The target is a bacterial DUF5615 domain-containing protein, possibly represented here by a single domain. Its binding site spans helices, loops and a strand near the C-terminus, and mixes nonpolar side chains with polar and positively charged ones. The binder is a helical minibinder of 63 residues.

Target sequence: MQIRLLLDEDVHATLAQALCKRGFDAVHIQEIHRKGYSDREQLEFAVTQGRCLLSFNVRDFVILHNEFVARTQEHCGVLVSPQLPIGETLRRVLVVLNTRTAEQLQNQLQFL

Starting binder sequence: QMSVEEITEKSVGDLAYIVENGKPLARATVKQFVDWIRENFGDTLKRTGLEKKEKENAYKLLN

Here is the predicted structure of the unmutated complex.
């Protein structure tokens, strides 16, 4: 299945639109009025939506992912990166979207 | 917008935090992050002297 993305609030606000213009399914947190929720709440929400979460908050999502693993709690994938310019972020996200499936990202954390 | 040096320093700090607060099941993830930092910021690490801190954090991971 194709990867569907949820972009965390710290990711470039216009990245979702750039991905959608290229035929991918991406939604930014601010588009659905969820700014201010905790990282755990956002990851749990992403799971309810069948979306892989992309965030620039590496430390918190690595810790949270490890907690999910320890509890045998599933998620649809987490993509993390230190903050990068939007053009480089787009390039790296497109590589993932064009080379990986939703099934390959299930319960995985990967760096862009 | 953060400079490459600032992003690199923050990434090293985040790595140290993960090493101190991560659970044993995080080892593969921490190794992945170490490798990512070296691949993307290796020259900056050498130029700024942050490589010593990264090496110390990786040592903590392996023990």
């Amino acid at each position: 299945m194709q990867i569907r993305l949820l972009l965390d609030e710290d990711v470039h606000a216009t990245l979702a639109q750039a991905l959608c213009k290229r035929g991918f399914d991406a939604v930014h947190i601010q588009e659905i009025h969820r700014k201010g929720y905790s990282d755990r709440e956002q990851l749990e929400f992403a799971v309810t939506q069948g979306r892989c979460l992309l965030s620039f908050n590496v430390r918190d999502f690595v810790i949270l992912h490890n907690e999910f693993v320890a509890r045998t709690q599933e998620h649809c994938g987490v993509l993390v990166s230190p903050q990068l310019p939007i053009g480089e972020t787009l390039r790296r996200v497109l590589v993932v979207l064009n080379t990986r499936t939703a099934e390959q990202l299930q319960n995985q954390l990967q760096f862009l | 917008q953060m400079s490459v040096e600032e992003i690199t320093e923050k990434s090293v700090g985040d790595l140290a935090y993960i090493v101190e607060n991560g659970k044993p099941l995080a080892r593969a993830t921490v190794k992945q992050f170490v490798d990512w930092i070296r691949e993307n910021f290796g020259d900056t690490l050498k130029r700024t002297g942050l490589e010593k801190k990264e090496k110390e954090n990786a040592y903590k991971l392996l023990n």

All structures and binding outcomes described here are computer predictions, and none has been measured. Each variant is made from, and compared with, the parent sequence, meaning the best design up to that point. All replacements are in the binder, and residues of the target are identified as such.

Variant 1, p.Tyr59Asp, changes a tyrosine in binder helix 3 that has no persistent contact with the target. The predicted verdict is stabilizing for binding, and the variant becomes the parent sequence. Asp59 makes no lasting contact either, so direct contacts do not explain the gain.

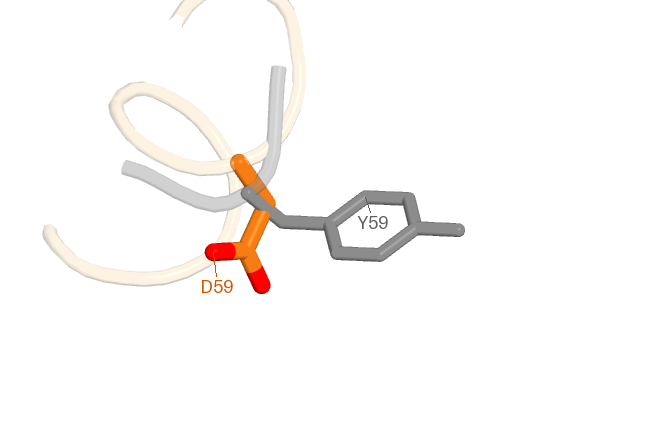
Close-up of p.Tyr59Asp, with the old side chain in gray and the new one in orange; target residues, blue in close-ups, are too distant to be drawn here. Each close-up shows one of several predicted models, with close polar atoms joined by dashes; the description keeps to bonds found in a majority of the models.

Variant 2, p.Trp36Tyr, alters a helix 2 residue that lies against target Pro82 and Phe111 and hydrogen-bonds to the backbone of target Leu112. Predicted target binding is greatly diminished, and the parent sequence is kept. No reliable bound arrangement emerges for the variant. In this sequence context, the smaller phenol ring may not fully reproduce the packing and hydrogen-bond geometry of the indole.

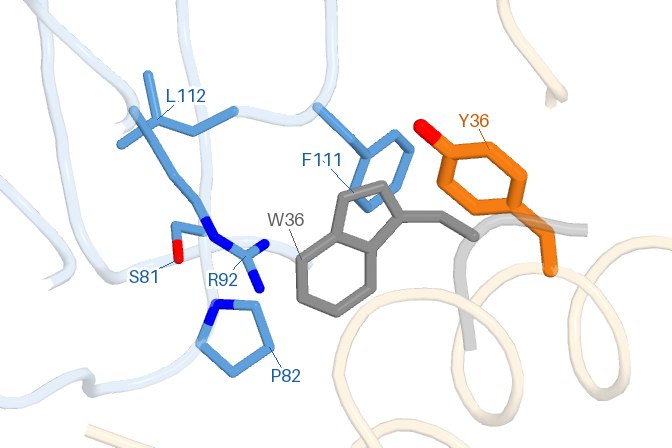
The p.Trp36Tyr replacement beside target Pro82, Arg92, Phe111 and Leu112.

Variant 3, p.Ile7Lys, replaces a helix 1 isoleucine that rests on target Pro82. Judged against the parent sequence, the computed effect on binding is a large reduction, and the replacement is dropped. The binder cannot be placed with confidence. A proline ring offers a nonpolar surface, which probably suits a branched hydrocarbon better than a flexible, charged lysine.

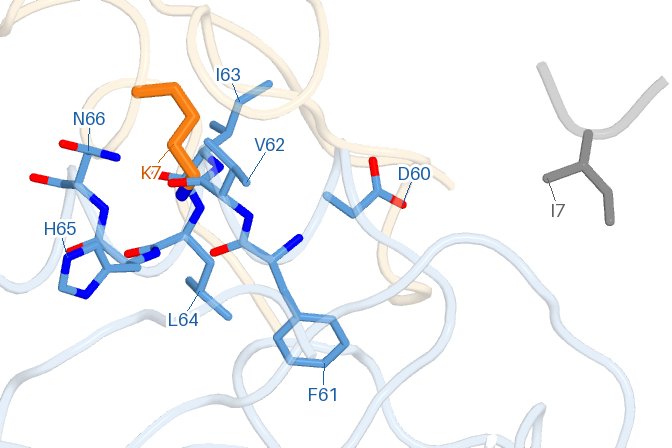
The p.Ile7Lys variant laid onto the earlier design's pose, with target residues Asp60 through Asn66.

Variant 4, p.Gln32Glu, concerns a helix 2 glutamine that hydrogen-bonds to the backbone of target Leu109 and leans on target Phe111. The sequence is predicted to bind far more loosely and is not retained. Its position on the target is uncertain. Glutamate has nearly the shape of glutamine but lacks the amide hydrogen-bond donor, so loss of the bond to the target strand is a plausible cost when nothing else compensates.

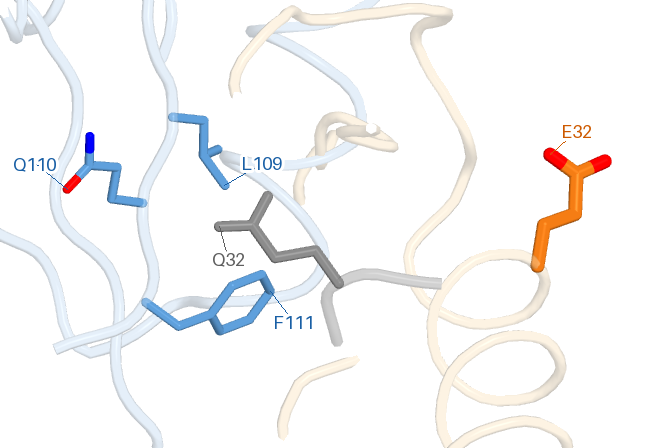
The p.Gln32Glu variant superposed on the earlier design's pose, with target Leu109, Gln110 and Phe111.

Variant 5 is p.Gln1His + p.Phe33Val. The N-terminal Gln1 only grazes target Pro85, whereas Phe33 in helix 2 sits against target Val58 and Phe111. The modelled interaction is severely weakened, and neither replacement is kept. No dependable complex is obtained. Removing a large ring from a hydrophobic patch seems the likelier cause, although the two changes are not tested separately.

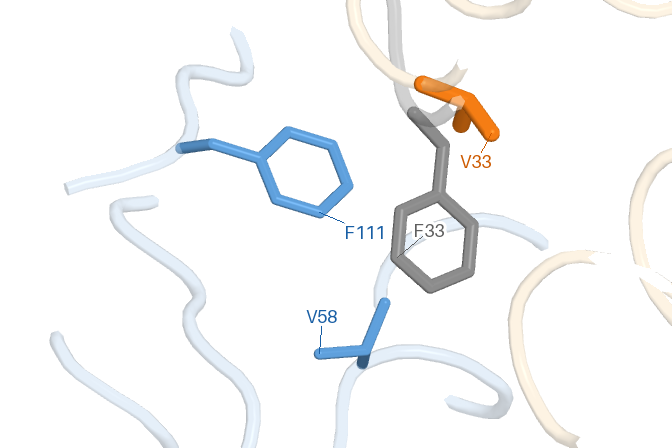
The p.Phe33Val replacement with target Val58 and Phe111.

Variant 6, p.Asp14Glu, lengthens a helix 1 side chain that lies against target Arg59 and forms a salt bridge with it. The replacement is predicted to weaken binding sharply, and the parent sequence stands. The new contacts cannot be assigned with confidence. Because the negative charge is conserved, the result suggests that the pairing depends on the shorter reach of aspartate.

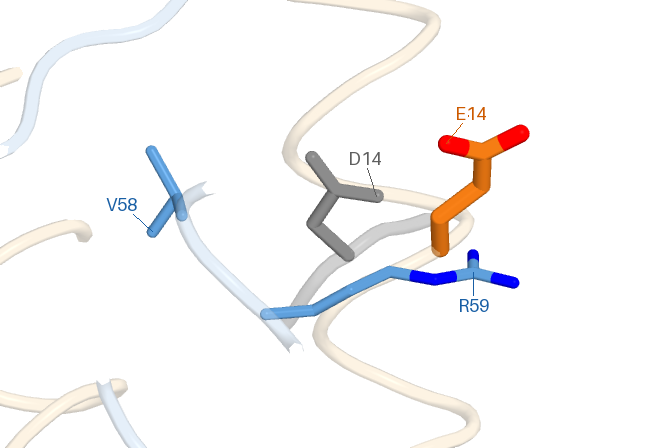
The p.Asp14Glu variant overlaid on the earlier design's pose, near target Val58 and Arg59.

Variant 7 is p.Ala26Ser + p.Gln32Glu. Ala26, in the loop before helix 2, brushes target Asn66, while Gln32 engages target Phe111 and the backbone of target Leu109. The predicted verdict is roughly neutral for binding, so the parent sequence is unchanged. Ser26 remains a marginal contact, and Glu32 still meets target Phe111 but loses the backbone hydrogen bond. Elsewhere, binder Pro24 gains a backbone hydrogen bond to target Asn66 and settles against target Asn66 and Glu67. Comparison with variant 4 indicates that Ser26 offsets the cost of Glu32, perhaps by adjusting how the loop sits.

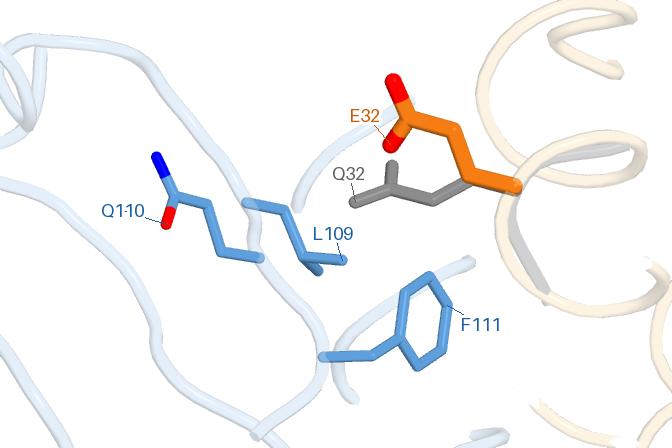
The p.Gln32Glu replacement in variant 7, with target Leu109, Gln110 and Phe111.

Variant 8 is p.Ile18Trp + p.Trp36Leu. Ile18 in helix 1 touches target Arg59 and Val62, and Trp36 contacts target Pro82, Phe111 and the Leu112 backbone. Predicted target binding is much diminished, and both replacements are discarded. The binder has no well-defined placement. Tryptophan may crowd the target helix at binder position 18, and leucine at 36 has neither an aromatic face nor a side-chain hydrogen-bond donor. Either change could be responsible.

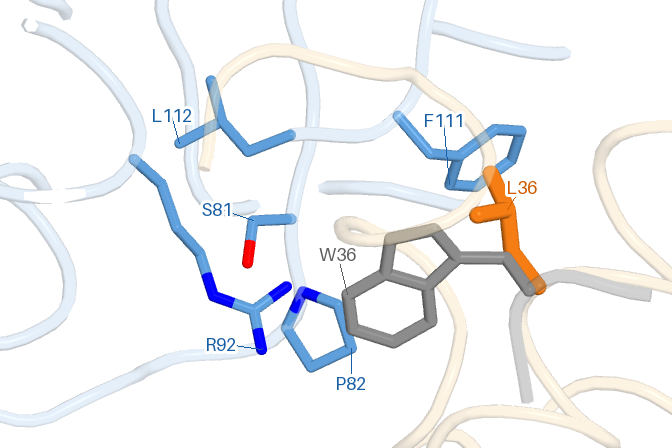
The p.Trp36Leu replacement, laid onto the earlier design's pose, with target Pro82, Arg92, Phe111 and Leu112.

Variant 9, p.Lys23Ile + p.Trp36Tyr, changes a loop lysine with no stable target contact, together with the tryptophan that meets target Pro82, Phe111 and Leu112. The computed effect on binding is an improvement, and both replacements enter the parent sequence. Ile23 now rests on target Ile63. Tyr36 keeps the contacts of tryptophan, including the backbone hydrogen bond, and adds packing against target Leu112 and a hydrogen bond to target Arg92. Binder Met2 reaches target Gln83, and the Pro24 backbone bonds to target Asn66. In exchange, Tyr17 leaves target Ile63, and Ile18 leaves target Arg59 and Val62.

This sequence differs from variant 2 only at position 23, so Ile23 accounts for the difference between them. Its hydrophobic contact probably secures the loop and favors a seating in which tyrosine fits. Whether tyrosine outperforms tryptophan once Ile23 is present remains untested.

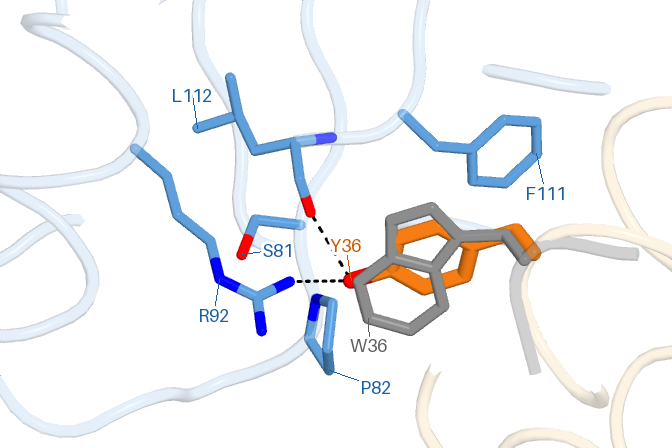
The p.Trp36Tyr replacement in variant 9, with target Pro82, Arg92, Phe111 and Leu112.

Variant 10, p.Phe33Ile, exchanges the ring that lies on target Val58 and Phe111 for a branched aliphatic side chain. The sequence is expected to bind much more loosely and is set aside. Ile33 still touches target Phe111 but meets target Val62 in place of Val58. Tyr36 loses both its packing and its hydrogen bond with target Leu112, and Met2 parts from target Gln83. Hydrophobicity alone appears insufficient, and the size and shape of phenylalanine may help position other parts of the interface.

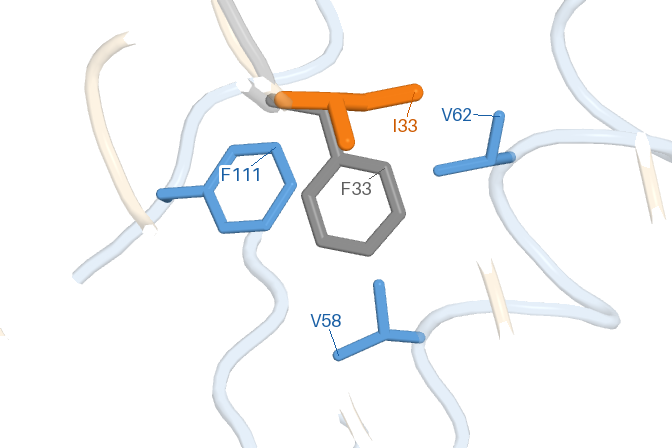
The p.Phe33Ile replacement with target Val58, Val62 and Phe111.

Variant 11 is p.Asn40Phe + p.Phe41Leu. Of these neighbors in helix 2, Asn40 hydrogen-bonds to target Arg92 and Phe41 lies against target Pro82. The modelled interaction is greatly weakened, and the parent sequence is kept. No trustworthy binding mode is found. Phenylalanine cannot reproduce the hydrogen bond of asparagine, and leucine may cover the proline less well than a flat ring, but their separate contributions are unknown.

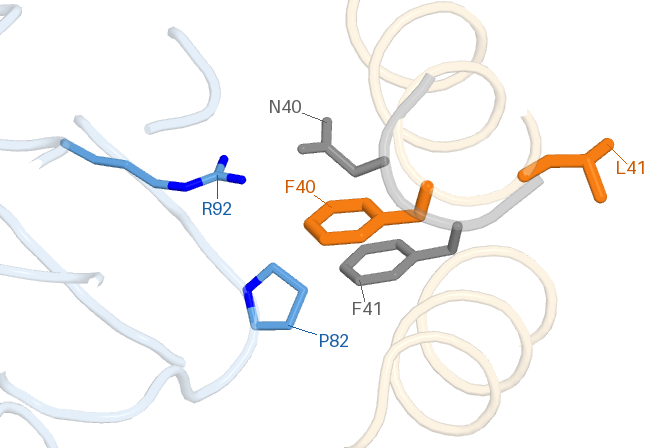
The p.Asn40Phe + p.Phe41Leu replacements with target Pro82 and Arg92.

Variant 12, p.Gln32Lys, puts a positive charge where glutamine contacts target Phe111 and bonds to the backbone of target Leu109. It is predicted to leave binding essentially unchanged and is not carried forward. Lys32 preserves both interactions. Its amine can donate a hydrogen bond and its methylene groups can lie along an aromatic ring, which probably explains why lysine is tolerated as a single replacement whereas glutamate is not.

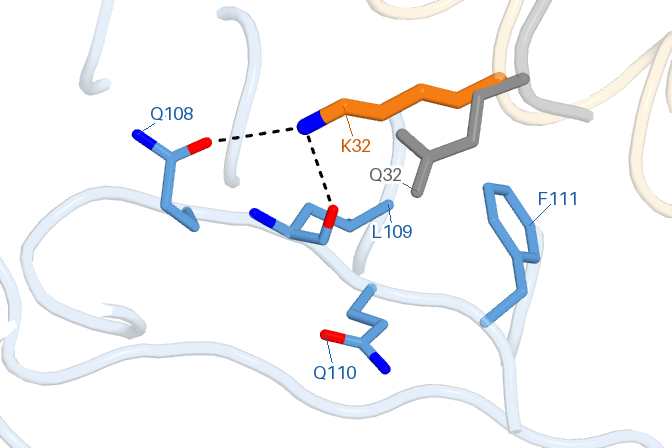
The p.Gln32Lys replacement with target Gln108, Leu109, Gln110 and Phe111.

Variant 13, p.Pro24Val, replaces the loop proline whose backbone hydrogen-bonds to target Asn66. The predicted verdict is strongly destabilizing for binding, and proline stays. The geometry of the variant complex is unresolved. Valine offers the same backbone carbonyl, so the likely loss is the conformational restraint of proline, which may orient both that carbonyl and the adjacent Ile23.

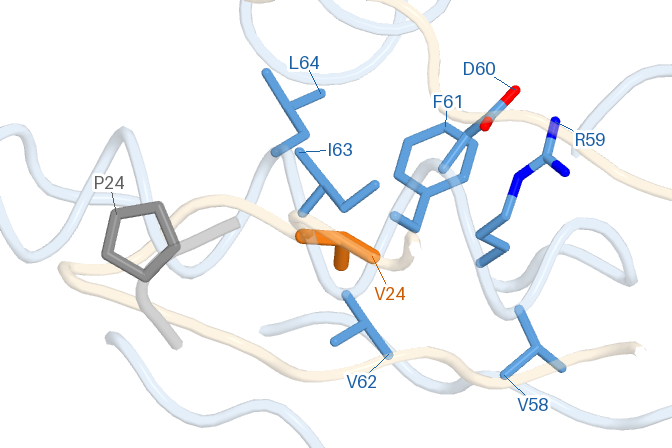
The p.Pro24Val variant laid onto the earlier design's pose, with target residues Val58 through Leu64.

Variant 14, p.Ile7Met, places a longer, unbranched side chain at the helix 1 contact with target Pro82. Predicted target binding is diminished, and the replacement is not adopted. Met7 keeps that contact and also reaches target Leu84, while Tyr36 loses its packing against target Leu112. The added reach may come at the cost of greater flexibility and a poorer fit nearby, although methionine is less damaging than lysine is in variant 3.

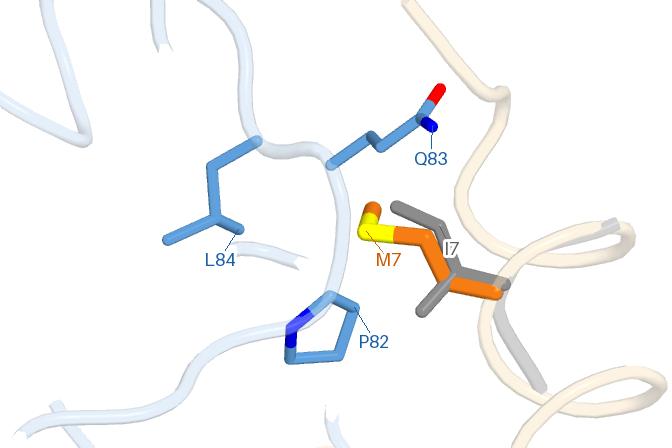
The p.Ile7Met replacement with target Pro82, Gln83 and Leu84.

Variant 15, p.Ser11Leu, changes a small polar residue in helix 1 that has no consistent target contact. Judged against the parent sequence, the computed effect on binding is an improvement, and the replacement is carried forward. Leu11 meets target Val58, and both Tyr17 and Ile18 gain contact with target Ile63. Leucine probably fills space that serine cannot reach, extending the hydrophobic patch shared with Phe33 and settling helix 1 against the target.

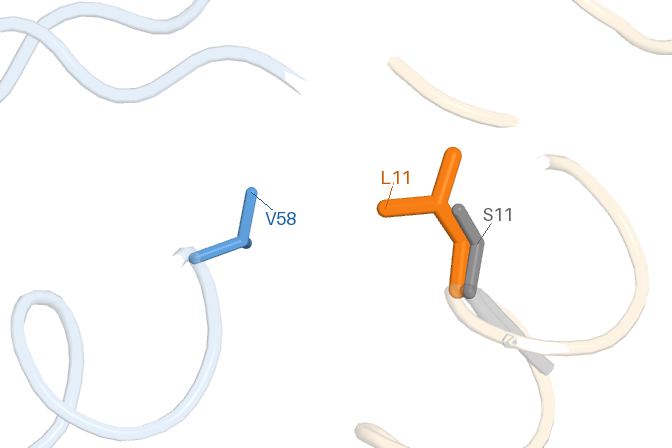
The p.Ser11Leu replacement with target Val58.

Variant 16, p.Tyr36Phe, removes the hydroxyl from a residue that lies against target Pro82, Phe111 and Leu112 and hydrogen-bonds to the backbone of that leucine. The sequence is predicted to bind about as tightly as before, and tyrosine is retained. Phe36 stays on target Pro82 and Phe111 but no longer engages target Leu112. In this context, aromatic packing seems to matter more than the hydrogen bond.

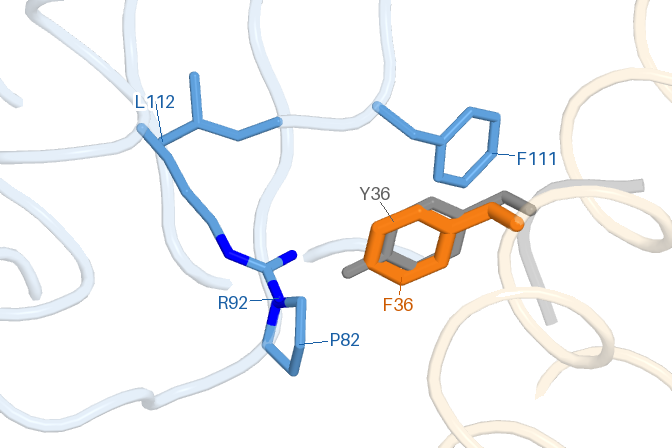
The p.Tyr36Phe replacement with target Pro82, Arg92, Phe111 and Leu112.

Variant 17, p.Ala26Pro, alters a loop alanine whose backbone, in the current parent sequence, hydrogen-bonds to target Asn66. The modelled interaction is approximately preserved, and the variant is not taken further. Pro26, which has no backbone amide hydrogen, only skims target Asn66, and Tyr17 and Ile18 lose contact with target Ile63. A stiffer loop might compensate, but the contacts alone do not explain the neutral result.

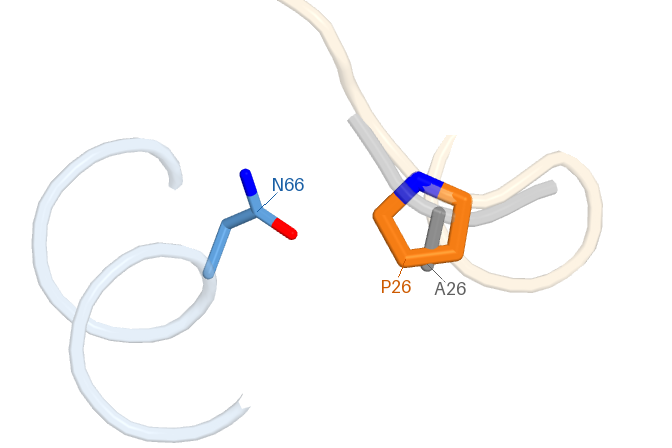
The p.Ala26Pro replacement with target Asn66.

Variant 18 is p.Asp14Tyr + p.Thr29Ile. Asp14 lies against target Arg59, and Thr29 in helix 2 makes glancing contact with target Val62, His65 and Leu109. The pair is predicted to weaken binding greatly, and the parent sequence stands. The binder cannot be positioned reliably. Replacing a short acid beside arginine with a bulky neutral ring is a plausible cause, consistent with the sensitivity seen in variant 6, but crowding by Ile29 cannot be excluded.

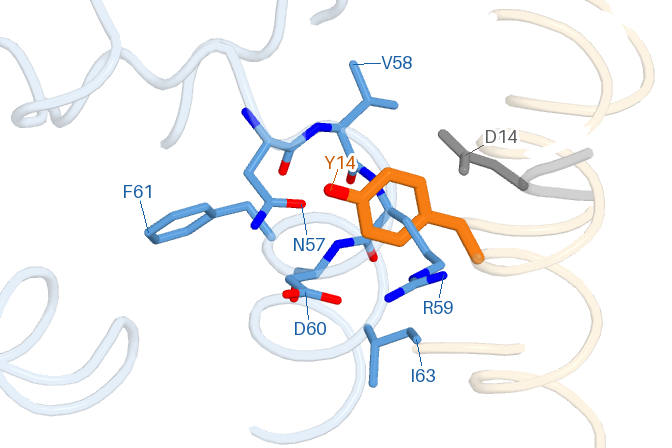
The p.Asp14Tyr replacement, overlaid on the earlier design's pose, with target residues including Val58, Arg59 and Ile63.

The best design overall is variant 15, which carries p.Ser11Leu + p.Lys23Ile + p.Trp36Tyr + p.Tyr59Asp relative to the start. Its predicted binding is far better than that of the starting design, and its interface is modelled with confidence.

Final binder sequence: QMSVEEITEKLVGDLAYIVENGIPLARATVKQFVDYIRENFGDTLKRTGLEKKEKENADKLLN

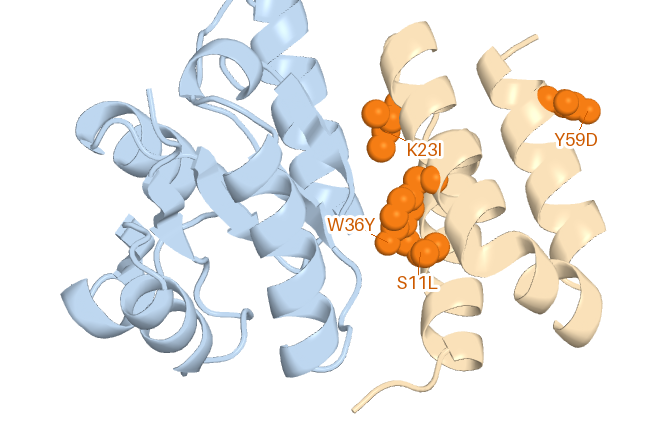
The whole final complex, with the target in pale blue, the binder in pale orange and the side chains that differ from the start as orange spheres.

For this target, the predictions favor an aromatic face on binder helix 2, with Phe33 against target Val58 and Phe111 and another ring at position 36 against target Pro82 and Phe111. Tryptophan serves at 36 alongside Lys23, whereas tyrosine and phenylalanine serve about equally with Ile23 and Leu11 present. Around this center, the predictions favor branched hydrophobic side chains: Ile7 on target Pro82, Leu11 on target Val58 and Ile23 on target Ile63. The preferred polar contacts come from a short acid at position 14 beside target Arg59, a donor such as glutamine or lysine at 32 for the backbone of target Leu109, and a loop containing Pro24 that presents its backbone to target Asn66. Asn40 and Phe41, facing target Arg92 and Pro82, are best kept, although they are tested only together. Binder Asp59 is favored without any evident contact.

The predictions argue against smaller aliphatic residues at position 33, lysine or methionine at 7, a longer side chain at 14 and valine at 24. They also disfavor Glu32 or Tyr36 introduced alone, yet each is accommodated when paired with a particular loop replacement, so a side chain on helix 2 is best judged together with the loop that precedes it.